# Shaping a nanobody against ribosomal protein uL14c

An arginine stood out from a valine-rich strand of the target, placing a positive charge right beside a hydrophobic surface. That target was the large ribosomal subunit protein uL14c from Oenothera glazioviana, and the binder was a nanobody. All structures and binding outcomes described here were predicted by computer, and none came from an experiment.

Target sequence: MIQPQTRLNVADNSGARELMCIRIIGASNRRYAHIGDIIVAVIKEALPSTSLERSEVVRAVIVRTCKELKCDDGIIIRYDDNAAVVIDQEGNPKGTRVFGAIAHELRELSFTKIVSLAPEVL

Starting nanobody sequence: QWQLVESGGGLVQAGGSLRLSCTASGFTTSRYDMGWYRQTAGNEREWVAFILNDGSSGYADSVKGRFTISRDNAKNTVYLQMNSLKPEDTAVYYCATILPDNFFPNSWGQGTPVTVSS

A model of the two together, with the target as the first chain:
Amino acid sequence: MIQPQTRLNVADNSGARELMCIRIIGASNRRYAHIGDIIVAVIKEALPSTSLERSEVVRAVIVRTCKELKCDDGIIIRYDDNAAVVIDQEGNPKGTRVFGAIAHELRELSFTKIVSLAPEVL
Amino acid sequence: QWQLVESGGGLVQAGGSLRLSCTASGFTTSRYDMGWYRQTAGNEREWVAFILNDGSSGYADSVKGRFTISRDNAKNTVYLQMNSLKPEDTAVYYCATILPDNFFPNSWGQGTPVTVSS
Repeated sequence: MIQPQTRLNVADNSGARELMCIRIIGASNRRYAHIGDIIVAVIKEALPSTSLERSEVVRAVIVRTCKELKCDDGIIIRYDDNAAVVIDQEGNPKGTRVFGAIAHELRELSFTKIVSLAPEVL
Repeated sequence: QWQLVESGGGLVQAGGSLRLSCTASGFTTSRYDMGWYRQTAGNEREWVAFILNDGSSGYADSVKGRFTISRDNAKNTVYLQMNSLKPEDTAVYYCATILPDNFFPNSWGQGTPVTVSS
């Protein structure tokens, strides 16, 4: 489950490698973030020579979760990690590539630019 | 060209208060997420507070309840009100946009030093 202090992998080439969730945007009554939720996070690891640094705060959208998801056809899907994509305040991805599979629900939630960068949508 | 200038730092006794200012030129702060950070010698910069473009705000646990971030759109300025200051708050304080886009280059402000004496 994703909540404040949860560590997440970064599923893009923005330069950030690992994030820690510090706030879930728009989840006033919920303690947990789900696929398609936007979080405020602090960068815990970043690649050298990128514009993003450790300890910087960013927005990110959840694209994978370890929690089991029950799909519309009754199939249960569970991803291997919790992962997010770094975004600006308008929802546009910072990176130009997304790594790994992402949930198809992101298309319905209007993250079409992120979906277009992903190699596989489940 | 856009710029951020921090001011308001100084020497203060423990338990005292300071208000830091971050004045922007070349862009409108209300359109961007903004943050305050601090850094001590030999250590990584750490985030202190953020204010999102919708006006909502958040704080690091070490300062929650003592510091307040706010924005004055008429002055194009973001503030950090620091109350109940402790010696461990001693640092150089910086403001920055959160995740600056490719149109605005990534840069820190000049910083404003804060020293809290016991």

Residues are numbered sequentially along each chain, without an antibody numbering scheme. The arginine, target R59, met binder D33 and N53 in the starting model. Beside it, target I22, I25, V40, V42, V57 and V58 formed a nonpolar patch covered by binder W47, F50, L52 and I98. Each trial was made from the best design so far, called the template, and compared with it.

## The central strands and their rim

Trial 1 introduced Y32L+D33L in CDR1, a pair predicted to be severely damaging. In the template, binder Y32 only grazed target Q89, while binder D33 formed a salt bridge with target R59. The variant could not be placed reliably on the target. Leucine cannot pair with a charge, so loss of the salt bridge was a plausible cause, although the effects of the two mutations were not separated.

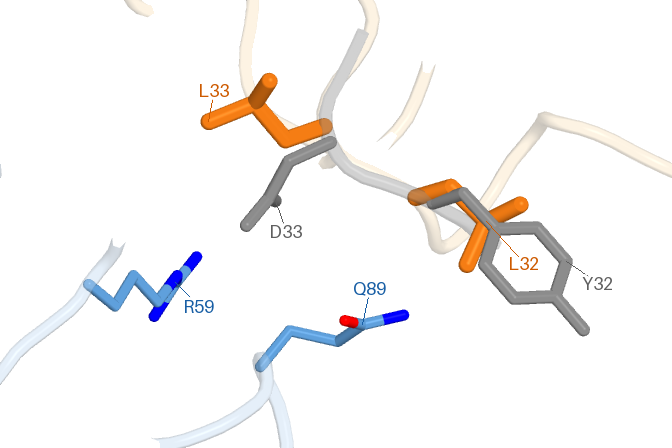
Y32L+D33L overlaid on the template near target R59 and Q89, with old side chains in gray, new ones in orange and target residues in blue. These views use one predicted model apiece and draw its polar contacts as dashes; the text follows the consensus of the predictions, so the two can differ.

Trial 2 made I98V in CDR3, and this too was predicted to be highly damaging. Binder I98 had rested against target V57 and V58, but with valine no dependable complex emerged. Valine keeps the branched, nonpolar character of isoleucine and is just one carbon smaller, which suggested that this position needed enough reach to meet the target strand.

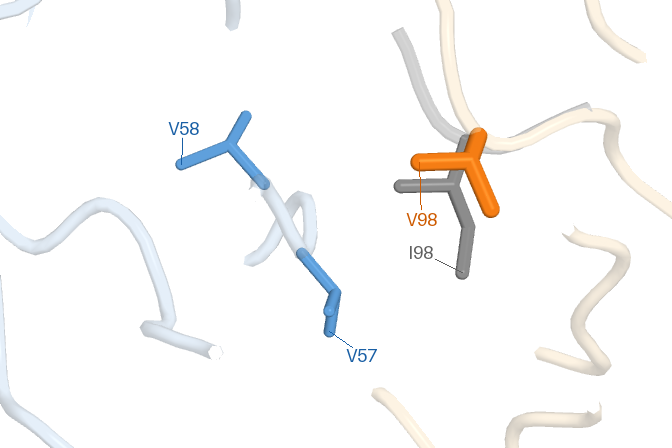
I98V superimposed on the template beside target V57 and V58.

In trial 3, the CDR2 mutation S56Q was predicted to be tolerated, with no clear gain or loss. Binder S56 had only brushed target R23, whereas glutamine formed a hydrogen bond with it. Such a bond may do little more than repay the cost of displacing water and ordering a flexible side chain. The template kept its serine.

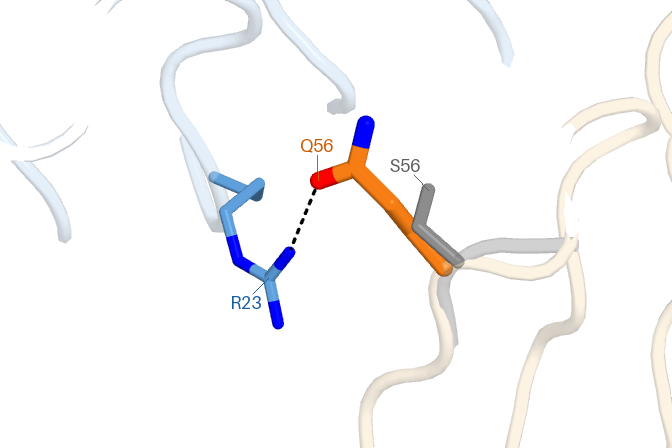
S56Q beside target R23.

F50P, in trial 4, was predicted to be severely damaging. The ring of binder F50 had lain against target I22, R23 and V40, and the proline variant had no well-defined position on the target. Proline offers much less nonpolar surface and lacks a backbone amide hydrogen, so it may have both emptied this contact and distorted the start of CDR2.

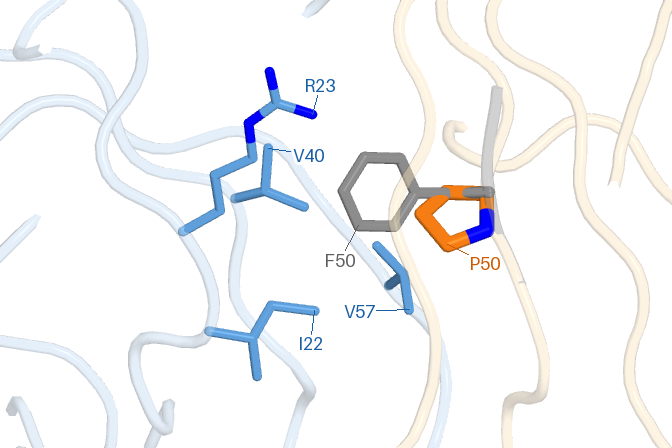
F50P overlaid on the template with target I22, R23, V40 and V57.

Trial 5 tested D33E, which was predicted to be strongly damaging. The salt bridge from binder D33 to target R59 gave way to a model too uncertain for contacts to be assigned. Glutamate retains the negative charge but carries it one methylene farther out. Charge alone therefore seemed insufficient, and the short reach of aspartate probably mattered as well.

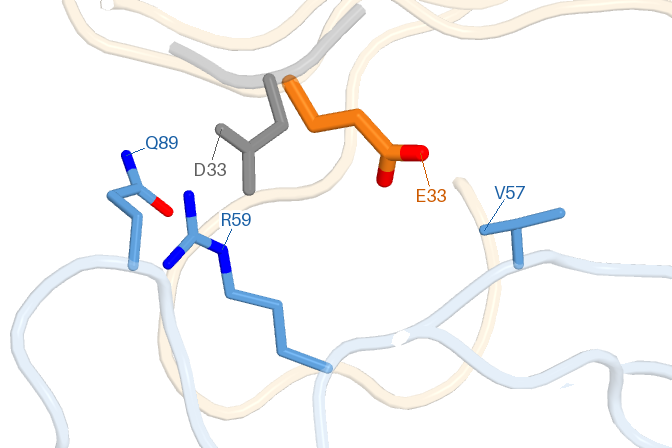
D33E superimposed on the template near target V57, R59 and Q89.

## CDR2 and the edge at target R23

Trial 6 introduced S56Y and was predicted to be damaging. Binder S56 had made only glancing contact with target R23, yet with tyrosine the placement of the nanobody became uncertain. Since glutamine had been accepted here, the difficulty may have been the rigid bulk of the ring more than added length.

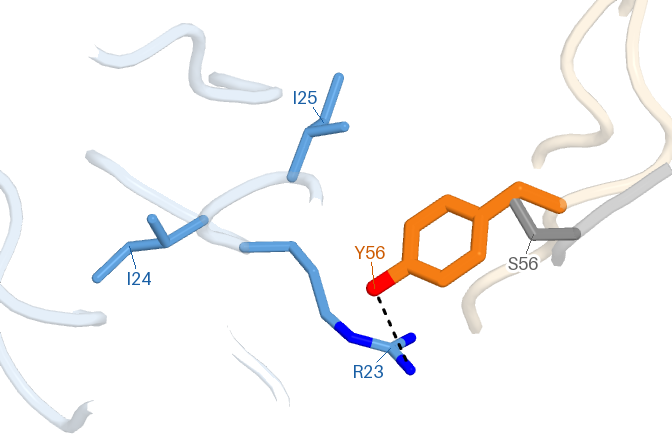
S56Y with target R23, I24 and I25.

At the neighboring position, S57R was predicted to be severely damaging in trial 7. Binder S57 had been linked to target R23 through a backbone hydrogen bond, and no trustworthy arrangement was found for the variant. A backbone bond can in principle survive a substitution, but a long, positive side chain might have crowded or repelled the target arginine.

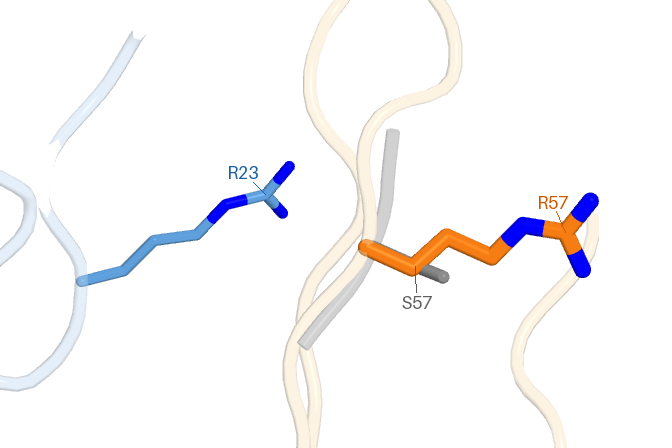
S57R overlaid on the template next to target R23.

Trial 8, S57Y, was also predicted to be damaging, though less so. Again the model was too uncertain to show whether the backbone bond to target R23 survived. Taken together, the two substitutions suggested that binder position 57 had little room for a large residue, with positive charge perhaps adding a further penalty.

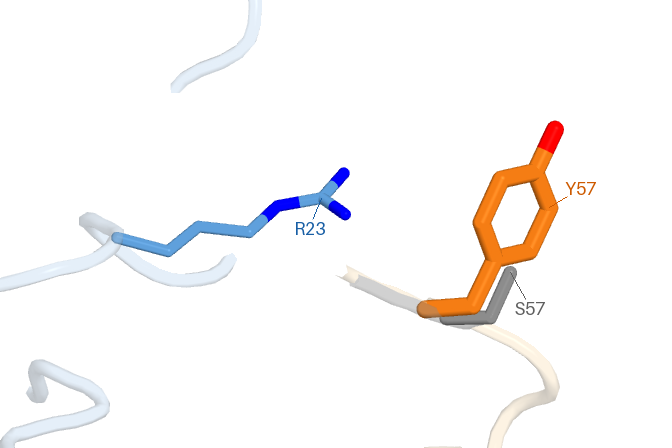
S57Y next to target R23.

Trial 9 combined L52F+S56D, and the pair was predicted to be highly damaging. In the template, binder L52 nestled against target I25 and V40, while binder S56 lay at the fringe of target R23. The double mutant had no reliable binding geometry. Phenylalanine might have overfilled the space taken by leucine, but this trial alone could not assign the loss to either mutation.

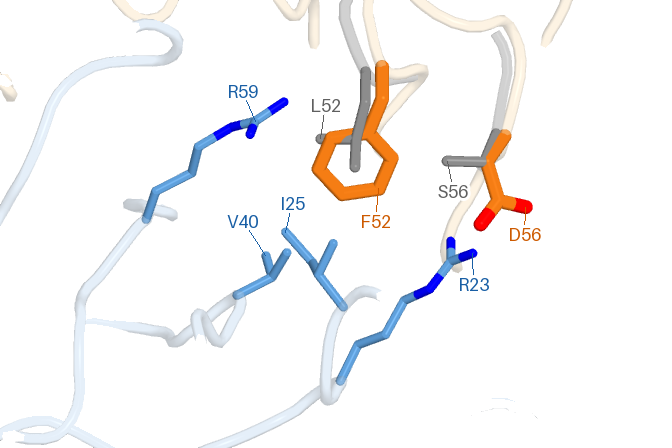
L52F+S56D superimposed on the template with target R23, I25, V40 and R59.

Trial 10 made S56D alone, which was predicted to be advantageous. The marginal contact of serine became a salt bridge between binder D56 and target R23. A compact, negative side chain apparently suited this edge better than neutral glutamine or bulky tyrosine. The result also pointed to L52F as the source of the damage in trial 9. S56D was carried forward into the template.

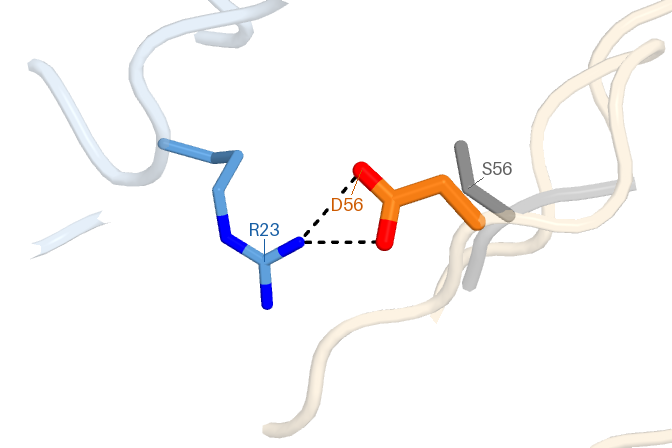
S56D beside target R23.

## CDR3 and the strand bearing target R59

In trial 11, I98M was predicted to be advantageous. Methionine lay against target V57 and V58 just as isoleucine had, so the contact partners did not explain the gain. A longer, unbranched side chain may have settled more closely onto the two valines, a reading consistent with the poor result for the shorter I98V. The template now carried S56D+I98M.

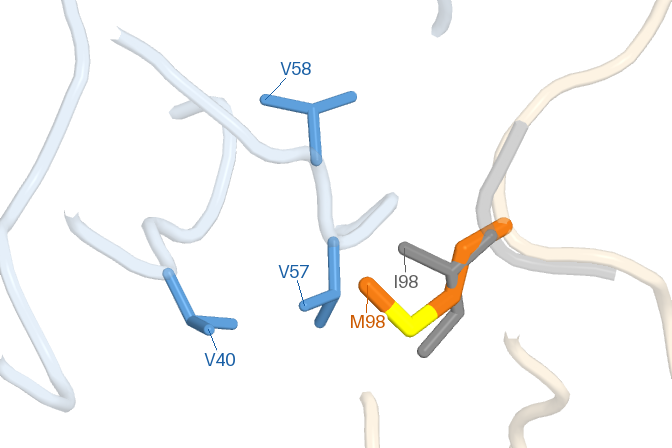
I98M with target V40, V57 and V58.

D101S, the mutation in trial 12, was predicted to be tolerated and left the design ranked about where it was. Neither aspartate nor serine at binder position 101 held a persistent contact with the target, so the charge seemed to matter little in this version of the loop. The mutation was not adopted.

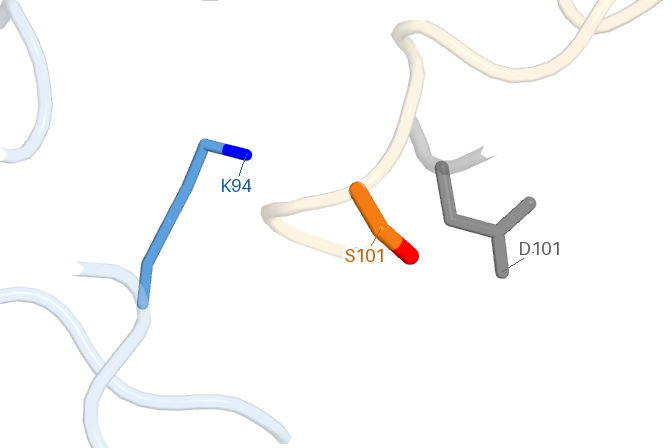
D101S shown with target K94.

Trial 13 introduced D33Q in CDR1 and was predicted to be severely damaging. In this template, binder D33 paired with target R59 and also lay against target Q89, with which it shared a backbone hydrogen bond. With glutamine, the complex could not be modelled with any certainty. Glutamine is both longer than aspartate and uncharged, which reinforced the inference that this position needed a short acid.

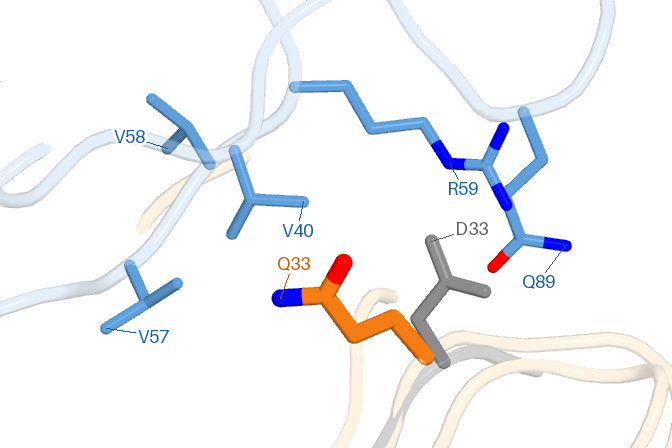
D33Q overlaid on the template among target V40, V57, V58, R59 and Q89.

## CDR2, CDR3 and the target loops

Trial 14 paired N53D+P100E, a combination predicted to be strongly damaging. At binder position 53, a hydrogen bond to target R59 became a salt bridge, and a hydrogen bond to target Q89 appeared. Binder P100 had lightly touched target S51, L52, E56 and K94. Its replacement gained a backbone hydrogen bond with target K94 but brought a negative charge close to target E56. Repulsion there may have outweighed the new bonds, although neither mutation was tested alone and N53D could also have carried a cost.

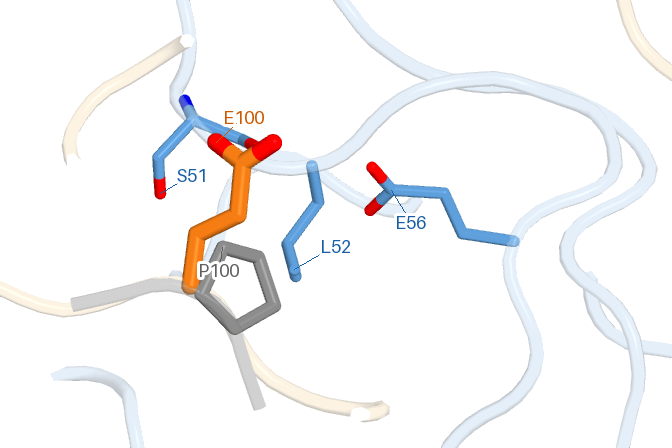
P100E with target S51, L52 and E56.

In trial 15, P100S+D101S was predicted to be advantageous. Binder S100 gave up the light contacts of proline and made no lasting ones of its own, while position 101, previously unengaged, formed a hydrogen bond with target S51. Elsewhere, binder F50 gained contact with target V57, and binder L99 with target V58 and V86, although the backbone hydrogen bond between binder R31 and target Q89 was lost.

Because D101S alone had made little difference, the gain appeared to require P100S, either by itself or together with its neighbor. Removing the proline may have freed CDR3 to fit the surface more closely. Both mutations entered the template.

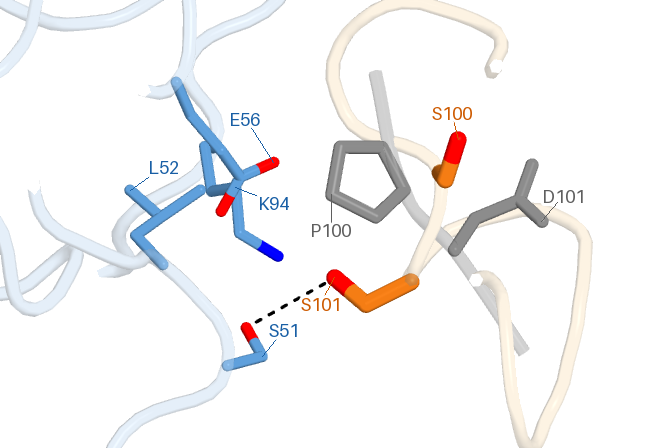
P100S+D101S with target S51, L52, E56 and K94.

Trial 16 made L52P+N102P, which was predicted to be severely damaging. Binder L52 had covered target I25 and V40, and binder N102 had formed a hydrogen bond with target K94. No credible docking remained for the variant. Either proline could have removed a useful contact or bent its loop unfavorably, and the trial did not distinguish between them.

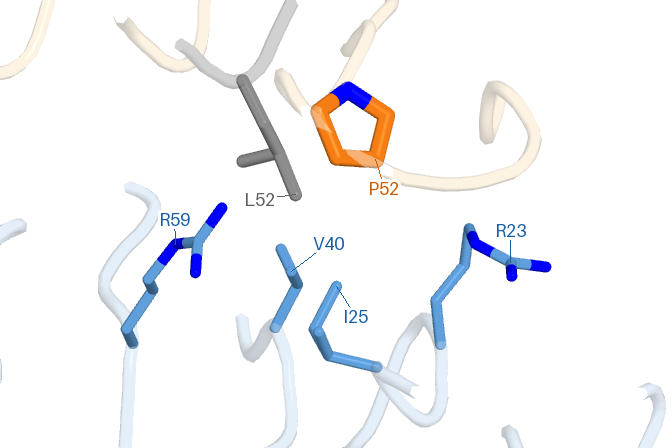
L52P with target R23, I25, V40 and R59.

## The whole interface

The best design was that of trial 15, carrying S56D+I98M+P100S+D101S. It was predicted to be far better than the starting nanobody, and its interface was modelled with confidence.

Final nanobody sequence: QWQLVESGGGLVQAGGSLRLSCTASGFTTSRYDMGWYRQTAGNEREWVAFILNDGDSGYADSVKGRFTISRDNAKNTVYLQMNSLKPEDTAVYYCATMLSSNFFPNSWGQGTPVTVSS

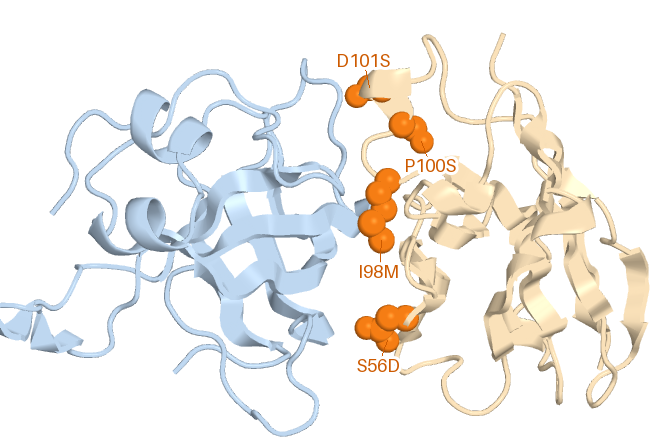
The whole final complex, with the target in pale blue, the binder in pale orange and the side chains that differ from the start as orange spheres.

The predictions favored a binder that covered the target's nonpolar patch with closely fitted hydrophobic side chains. These were an aromatic ring at binder position 50, leucine at 52 against target I25 and V40, and methionine at 98 against target V57 and V58. Binder W47 and L99 extended this cover, while framework residues Y37, E44, R45 and W108 engaged the target stretch from E53 to V57. None of these supporting residues was mutated, so their roles rested on the modelled contacts alone.

Around the patch, the predictions favored short acids facing the target's arginines, with binder D33 opposite R59 and binder D56 opposite R23. They also favored a small residue at binder position 57, and serines together at 100 and 101 in a CDR3 that formed hydrogen bonds with target S51 and K94.

The changes to avoid were replacing binder D33, even with glutamate, shortening the side chain at 98, putting proline at 50, and placing aromatic rings at 52, 56 or 57 or arginine at 57. Added acids at 53 and 100, the latter near target E56, and prolines at 52 and 102 were also disfavored, though only as pairs.